The target is the BEN domain-containing protein 5-like from Rhipicephalinae.

Target sequence: MAPHSGPSKDSLFVKDLLLGIWPKDQLKNRSLQGKRCPRFPDRPAKAPLTPWKVEVMRDCYRRRLQRQGIPETLMPAALKQLNHFVVEKLADLERLAKR

Starting nanobody, numbered sequentially along the chain: QVQLVESGGGLVQAGGSLRLSCAVSGRISSIFAMGWFRQAPGKEREFVATILIRYGTTLYADSVKGRFTISRDTAKNMVFLQMNSLKIEDTALYYCAVLKYLPDPGKIYDSDIAYWGQGTQVTVSS

This is the structural model for those sequences.
Amino acid sequence: MAPHSGPSKDSLFVKDLLLGIWPKDQLKNRSLQGKRCPRFPDRPAKAPLTPWKVEVMRDCYRRRLQRQGIPETLMPAALKQLNHFVVEKLADLERLAKR
Amino acid sequence: QVQLVESGGGLVQAGGSLRLSCAVSGRISSIFAMGWFRQAPGKEREFVATILIRYGTTLYADSVKGRFTISRDTAKNMVFLQMNSLKIEDTALYYCAVLKYLPDPGKIYDSDIAYWGQGTQVTVSS
Repeated sequence: MAPHSGPSKDSLFVKDLLLGIWPKDQLKNRSLQGKRCPRFPDRPAKAPLTPWKVEVMRDCYRRRLQRQGIPETLMPAALKQLNHFVVEKLADLERLAKR
Repeated sequence: QVQLVESGGGLVQAGGSLRLSCAVSGRISSIFAMGWFRQAPGKEREFVATILIRYGTTLYADSVKGRFTISRDTAKNMVFLQMNSLKIEDTALYYCAVLKYLPDPGKIYDSDIAYWGQGTQVTVSS
């Protein structure tokens, strides 16, 4: 329910959202934007996360930032951090799946 | 086990309004997301609206955006669908559902839904 006991981190909030919106199996071999990996150009690009679900996740994160008192003039910059957290979680899931 | 009971359906003239209610036997504060779906005769069930209970975030099918509003009352364990500016095309059996995960666009998988309601009929006449 709450991400953690004591102060919540934005990163963990986003990572919990990912697992609530998508089944874990649907996060395997996915990327945020669907771009090919330049390091392995002979591999197909990973399928992007479903765009309208990404927008739901963005809205959840926006609402969290609003409750934290982030001014609307700063909201676009604060929302950019969402992409970083998503990429981190997708990478974590890839590492765990290789075990 | 969660039970869902829809109500508020009926016959309404085009341009009119209806409010659907969904009573939940369990506590909705423990539910990630709930939604409304509909099925017209001879068609597949389609997504209408969802609300992420804890977050208050809502999502709508393009066909109902601006006309329908999903909301919740966690104290009463209820979810609502306010339907305004109704069209003949909105005629369908409307289902409340508890979601495990958000459905993909254009396709509802059984694995996305934890529980379905029985449905309430909405009929829009000219």

All structures and effects on binding described here are computational predictions, not measurements.

The first variant changes the binder's serine 29 to aspartate, and predicted binding is unchanged. Neither side chain at this CDR1 position makes a lasting contact with the target, so the new charge appears to have no partner. A contact between binder Thr57 and target Val56 disappears without evident cost, and the starting design remains the parent.

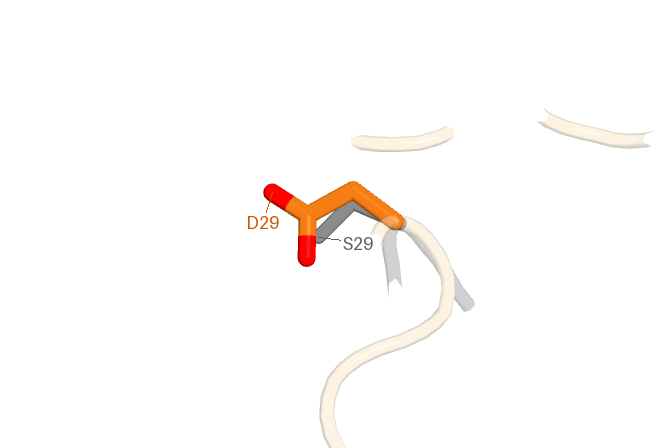
Serine 29 to aspartate, with the old side chain in gray and the new one in orange; target residues, blue in the close-ups, are too distant to appear here. Throughout, dashed lines are the polar contacts of just the one model drawn; the text follows the consensus of the predictions, so the two can differ.

Combining phenylalanine 32 to valine in CDR1 with leucine 59 to isoleucine in CDR2 reduces predicted binding. In the parent, Phe32 lies against target Gly20 and Ile21, and Leu59 against target Trp52 and Val56. The variant cannot be placed reliably on the target. Both replacements are hydrophobic but branch close to the backbone, so a poorer fit at either site could be responsible.

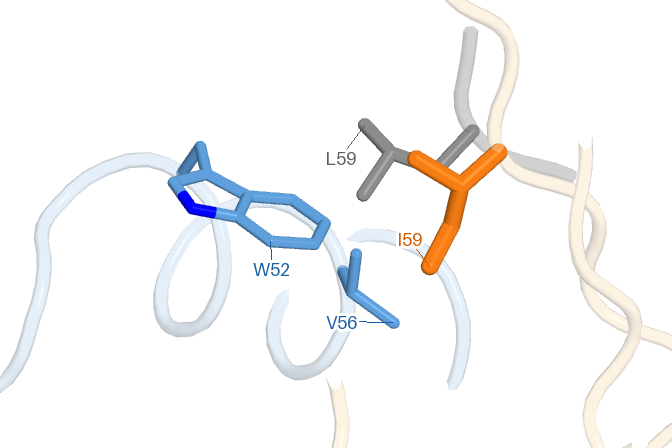
Leucine 59 to isoleucine, with target Trp52 and Val56.

With arginine 54 to tryptophan in CDR2, predicted binding stays about the same. The arginine has no consistent partner in this parent, whereas the tryptophan meets Met1, Ala2 and Pro3 at the target's N terminus. The backbone of binder Tyr55 also gains a hydrogen bond to target Arg63. Contact with a probably flexible chain end may be worth little, and the mutation is not kept.

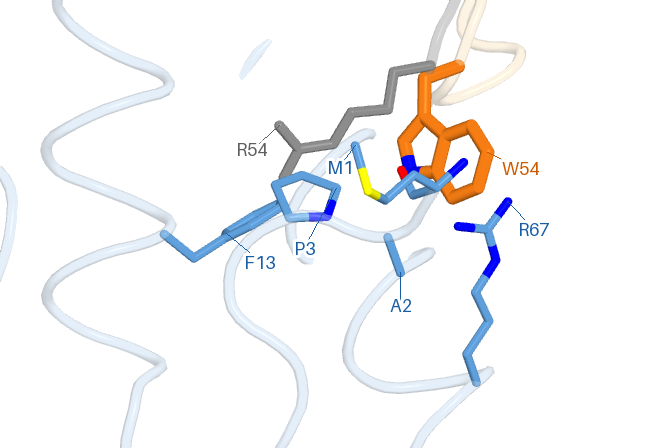
Arginine 54 to tryptophan, with target Met1, Ala2, Pro3, Phe13 and Arg67.

Phenylalanine 32 to tyrosine, paired with tyrosine 55 to lysine in CDR2, reduces predicted binding and leaves the binder's placement uncertain. The parent's Tyr55 covers a largely nonpolar patch formed by target Phe13, Leu17 and Cys60. Lysine removes that ring and introduces a charge, while tyrosine at 32 adds a hydroxyl where the parent meets target Gly20 and Ile21. Either could be unfavorable, and their effects cannot be separated.

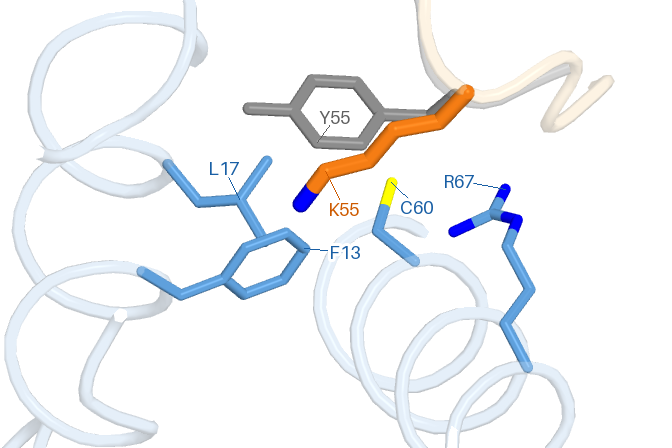
Tyrosine 55 to lysine, superimposed on the parent's pose, with target Phe13, Leu17, Cys60 and Arg67.

Mutating proline 103 to valine in CDR3 greatly improves predicted binding. The proline rests against target Trp52, which the valine only grazes, so direct contact does not explain the gain. Elsewhere, binder Leu102 now reaches Trp52 and binder Phe32 reaches target Leu17. In CDR2, Leu52 and Thr57 lose contact with target Val56, and Thr57 loses its hydrogen bond to target Asp59. Replacing the rigid proline may let CDR3 settle differently and seat these two hydrophobic residues better. This variant becomes the parent.

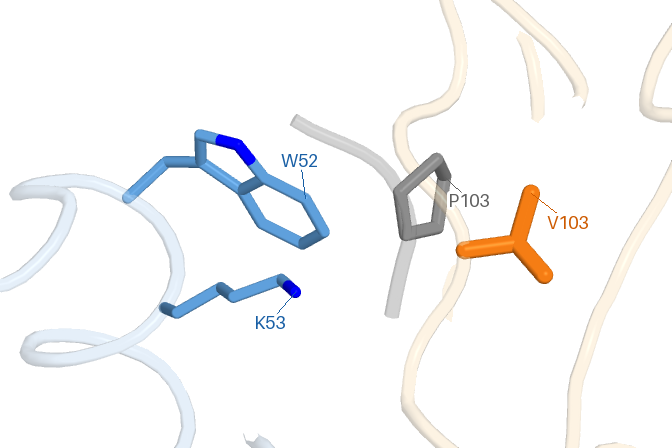
Proline 103 to valine, with target Trp52 and Lys53.

Predicted binding is unaffected by proline 105 to aspartate, also in CDR3. The proline lies against target Trp52, but the aspartate finds no steady partner. Binder Tyr101 also loses contact with target Trp22, and binder Leu102 with target Val56. These contacts seem individually dispensable, but the mutation brings no advantage and Pro105 stays.

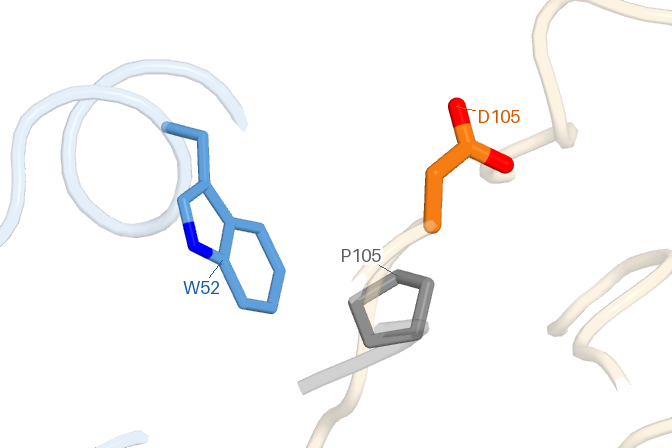
Proline 105 to aspartate, with target Trp52.

Valine 103 to glycine reduces predicted binding. Both residues make only marginal contact with target Trp52, so the contacts offer no explanation. Taken with the proline result, this suggests that position 103 shapes the loop, with valine restraining the backbone more than glycine does while allowing a geometry that proline does not. Val103 is retained.

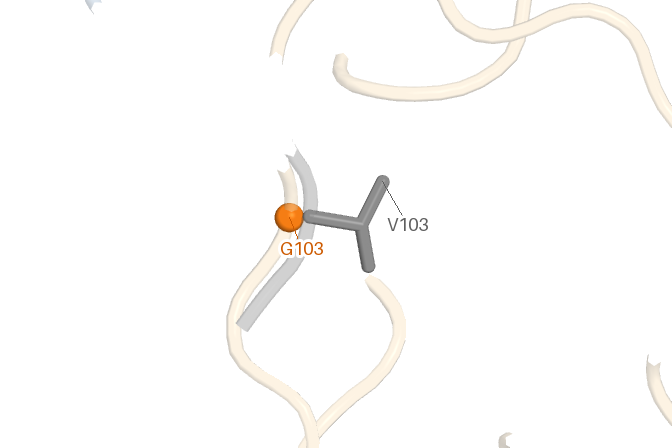
Valine 103 to glycine, with no target residue near enough to be drawn.

Phenylalanine 32 to leucine, as a single mutation, sharply reduces predicted binding, and no dependable model of the complex emerges. The parent's ring spans target Leu17, Gly20 and Ile21. Because glycine has no side chain, it leaves a shallow patch of helix that a flat ring can cover closely. Leucine is also hydrophobic, but probably lacks the necessary shape and reach.

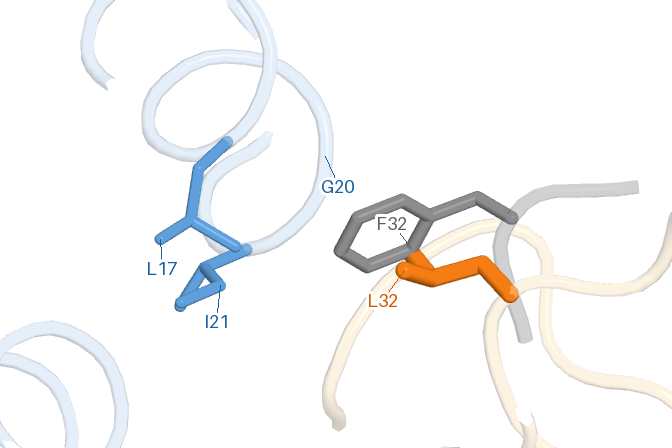
Phenylalanine 32 to leucine, with target Leu17, Gly20 and Ile21.

Changing tyrosine 101 to phenylalanine in CDR3 leaves predicted binding unchanged. Either ring sits against Trp22 and Pro23 in a loop of the target, a pair well suited to aromatic contact. The hydroxyl appears to contribute little, and the parent keeps Tyr101.

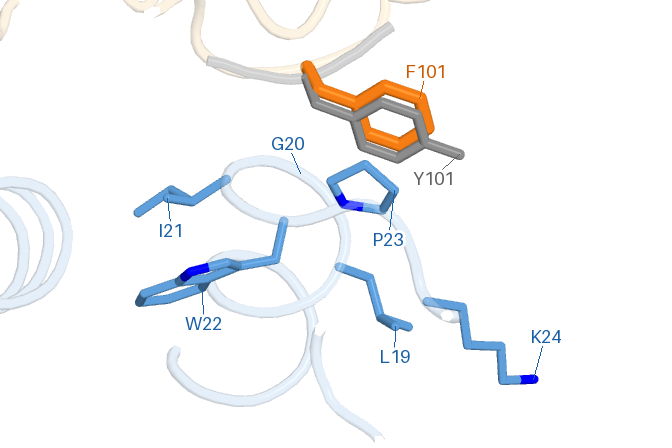
Tyrosine 101 to phenylalanine, with the target segment from Leu19 to Lys24, including Trp22 and Pro23.

Tyrosine 55 to histidine improves predicted binding. The smaller ring keeps the contacts with target Phe13 and Leu17, gives up the one with Cys60, and forms a hydrogen bond to target Asp16. Histidine plausibly suits this site because it offers a flat face to the nonpolar residues and a donor nitrogen to the nearby carboxylate. His55 is carried forward in the new parent.

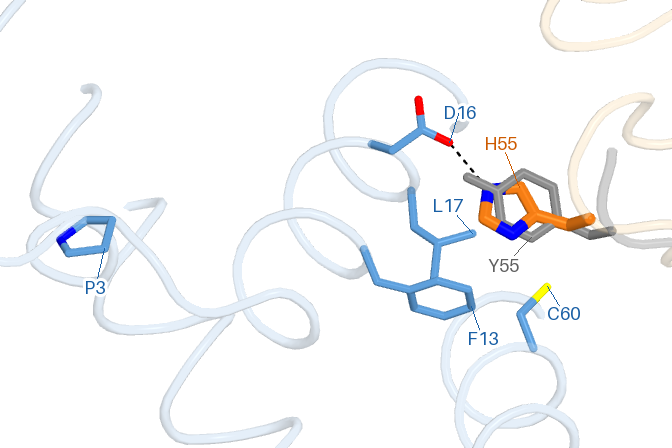
Tyrosine 55 to histidine, with target Pro3, Phe13, Asp16, Leu17 and Cys60.

Predicted binding is strongly reduced by leucine 102 to alanine, and the binder no longer takes up a well-defined position. In the parent, this CDR3 leucine fits among target Ile21, Trp52, Lys53 and Val56. Its backbone forms hydrogen bonds with the backbone of Ile21 and with Lys53. Alanine could in principle make the same bonds, so the loss probably comes from removing the side chain that fills the hydrophobic site and holds the loop there.

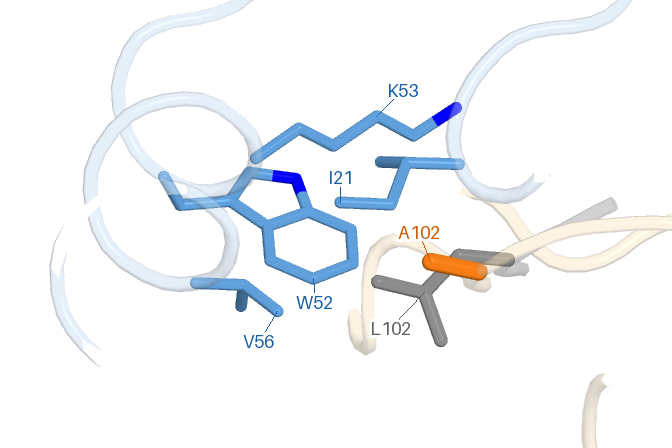
Leucine 102 to alanine, with target Ile21, Trp52, Lys53 and Val56.

A variant carrying phenylalanine 32 to methionine and tyrosine 101 to serine shows a large reduction in predicted binding. Phe32 in the current parent contacts target Asp16, Leu17, Gly20 and Ile21, whereas methionine meets only Leu19 and Gly20. Serine still touches target Trp22 and Pro23, though it has much less surface to offer. Binder Leu59 also loses contact with target Val56, and binder Leu102 with target Lys53. The result fits a need for phenylalanine at 32, but the serine may share the cost.

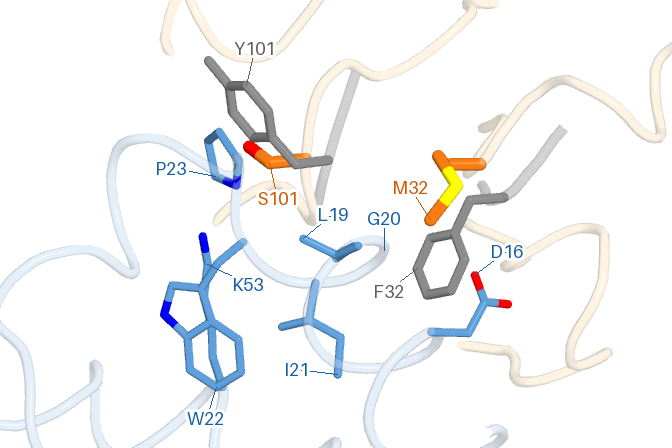
Tyrosine 101 to serine and phenylalanine 32 to methionine, with target Asp16, Leu19 through Pro23, and Lys53.

Tyrosine 101 to tryptophan has no appreciable effect on predicted binding. The larger ring meets the same target residues, Trp22 and Pro23. The site thus appears to accept all three of these aromatic side chains without rewarding extra size, and the parent stays as it is.

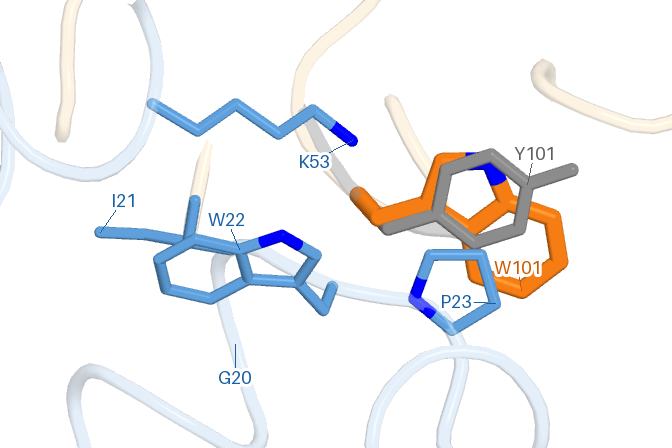
Tyrosine 101 to tryptophan, with target Gly20, Ile21, Trp22, Pro23 and Lys53.

Phenylalanine 32 to leucine, now in the parent containing His55, again greatly reduces predicted binding. The ring's contacts with target Asp16, Leu17, Gly20 and Ile21 give way to an unreliable placement of the whole binder. The hydrogen bond available from His55 apparently cannot make up for losing the ring.

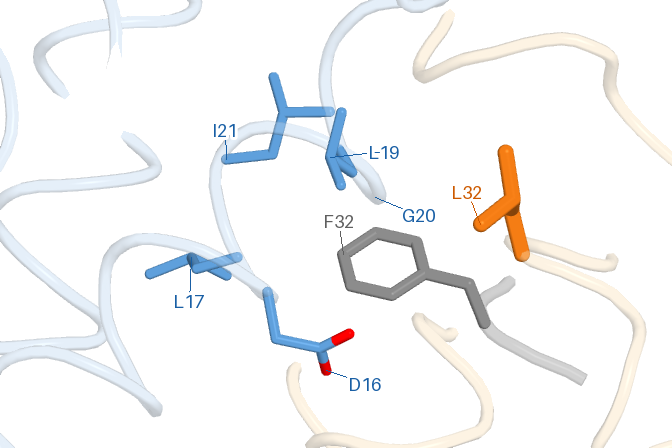
Phenylalanine 32 to leucine, with target Asp16, Leu17, Leu19, Gly20 and Ile21.

When phenylalanine 32 to arginine is combined with leucine 59 to phenylalanine, predicted binding is markedly reduced. Like methionine, arginine contacts target Leu19 and Gly20 and leaves Asp16, Leu17 and Ile21. Phe59 touches target Trp52 as well as Val56, the only partner of the parent's Leu59. Binder Leu52 gains a contact with target Ile21, while binder Leu102 loses one with target Lys53. A flexible, charged chain at 32 is the likelier cause, although the effect of Phe59 alone is unknown.

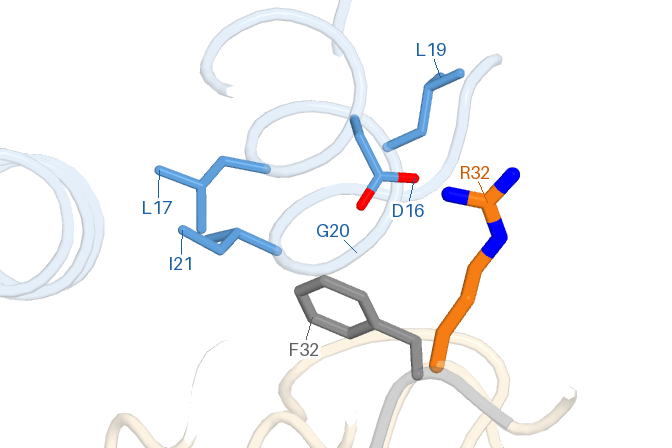
Phenylalanine 32 to arginine, with target Asp16, Leu17, Leu19, Gly20 and Ile21.

Threonine 57 to lysine in CDR2, together with tyrosine 101 to tryptophan, improves predicted binding. The parent's Thr57 touches target Cys60 and hydrogen-bonds to target Arg63. Lysine gives up that bond, but extends along target Val56, Asp59 and Cys60 and forms a salt bridge with Asp59. Trp101 keeps the contacts with target Trp22 and Pro23. Since the tryptophan alone is neutral in the same parent, the gain most likely comes from the lysine, whose long stem and charged tip suit this partly nonpolar, partly acidic helix face. Both mutations pass into the new parent.

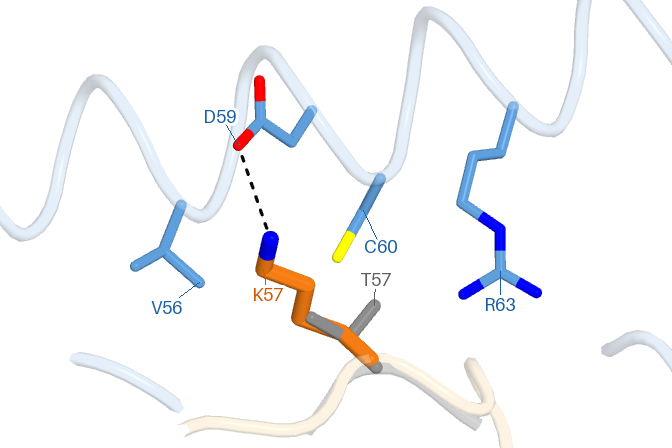
Threonine 57 to lysine, with target Val56, Asp59, Cys60 and Arg63.

Aspartate 104 to isoleucine in CDR3 reduces predicted binding. The aspartate, which forms a salt bridge with target Lys53 in the starting design, only brushes target Trp52 in this parent. Isoleucine makes fuller contact with Trp52, but binder Pro105 loses its own contact there. Binder Lys57 also separates from target Val56, and binder Leu102 from target Lys53. The added hydrophobic contact seems to come at the expense of the surrounding fit, so Asp104 stays.

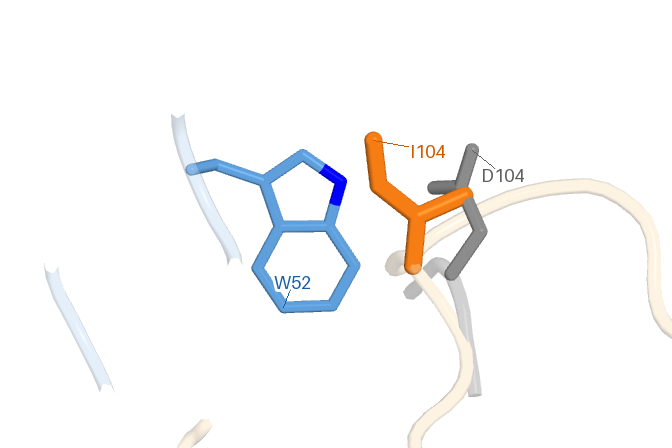
Aspartate 104 to isoleucine, with target Trp52.

Phenylalanine 32 to aspartate with arginine 54 to glycine produces a steep reduction in predicted binding, and the complex cannot be modelled with confidence. Aspartate replaces the ring over target Leu17, Gly20 and Ile21 with a short, charged group. Glycine removes a salt bridge that Arg54 makes with target Asp16 in this parent. Both changes could be harmful, and this variant does not distinguish between them.

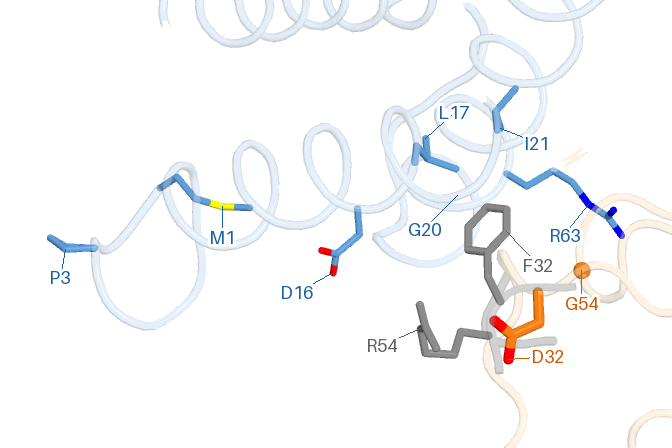
Phenylalanine 32 to aspartate and arginine 54 to glycine, with target Met1, Pro3, Asp16, Leu17, Gly20, Ile21 and Arg63.

The best design overall carries four mutations: tyrosine 55 to histidine, threonine 57 to lysine, tyrosine 101 to tryptophan and proline 103 to valine. Its predicted binding is greatly improved over the starting nanobody, and its interface is modelled with confidence.

Final sequence: QVQLVESGGGLVQAGGSLRLSCAVSGRISSIFAMGWFRQAPGKEREFVATILIRHGKTLYADSVKGRFTISRDTAKNMVFLQMNSLKIEDTALYYCAVLKWLVDPGKIYDSDIAYWGQGTQVTVSS

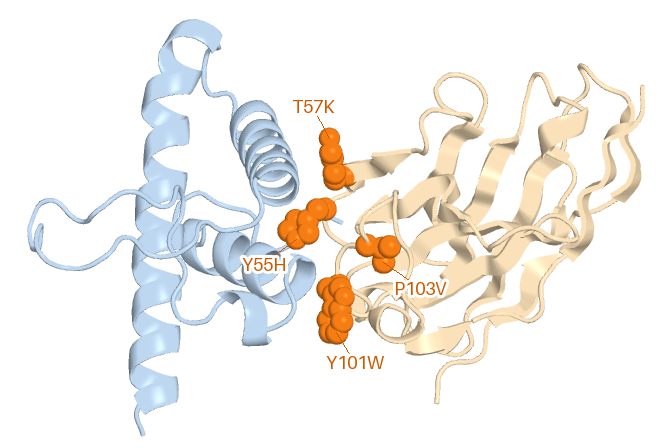
The final complex, with the target in pale blue, the binder in pale orange and the side chains that differ from the start as orange spheres.

For this target, the predictions favor two hydrophobic anchors on the binder. Phe32 covers target Leu17, Gly20 and Ile21, and Leu102 fits among target Ile21, Trp52, Lys53 and Val56 while making backbone hydrogen bonds. Around these, they favor partners for the target's aspartates: His55 bonds to Asp16 while touching Phe13 and Leu17, and Lys57 pairs with Asp59. Binder Arg54 also pairs with Asp16, although its separate contribution is not established. At binder position 101, tyrosine, phenylalanine and tryptophan serve about equally against target Trp22 and Pro23, while binder Leu59 and Pro105 add contacts with target Val56 and Trp52, respectively. Valine is preferred to proline or glycine at 103, probably for its effect on the loop. The changes to avoid are replacing Phe32, since every variant that does so is predicted to bind less well, shortening Leu102 to alanine, and placing isoleucine at 104 at the apparent cost of nearby contacts.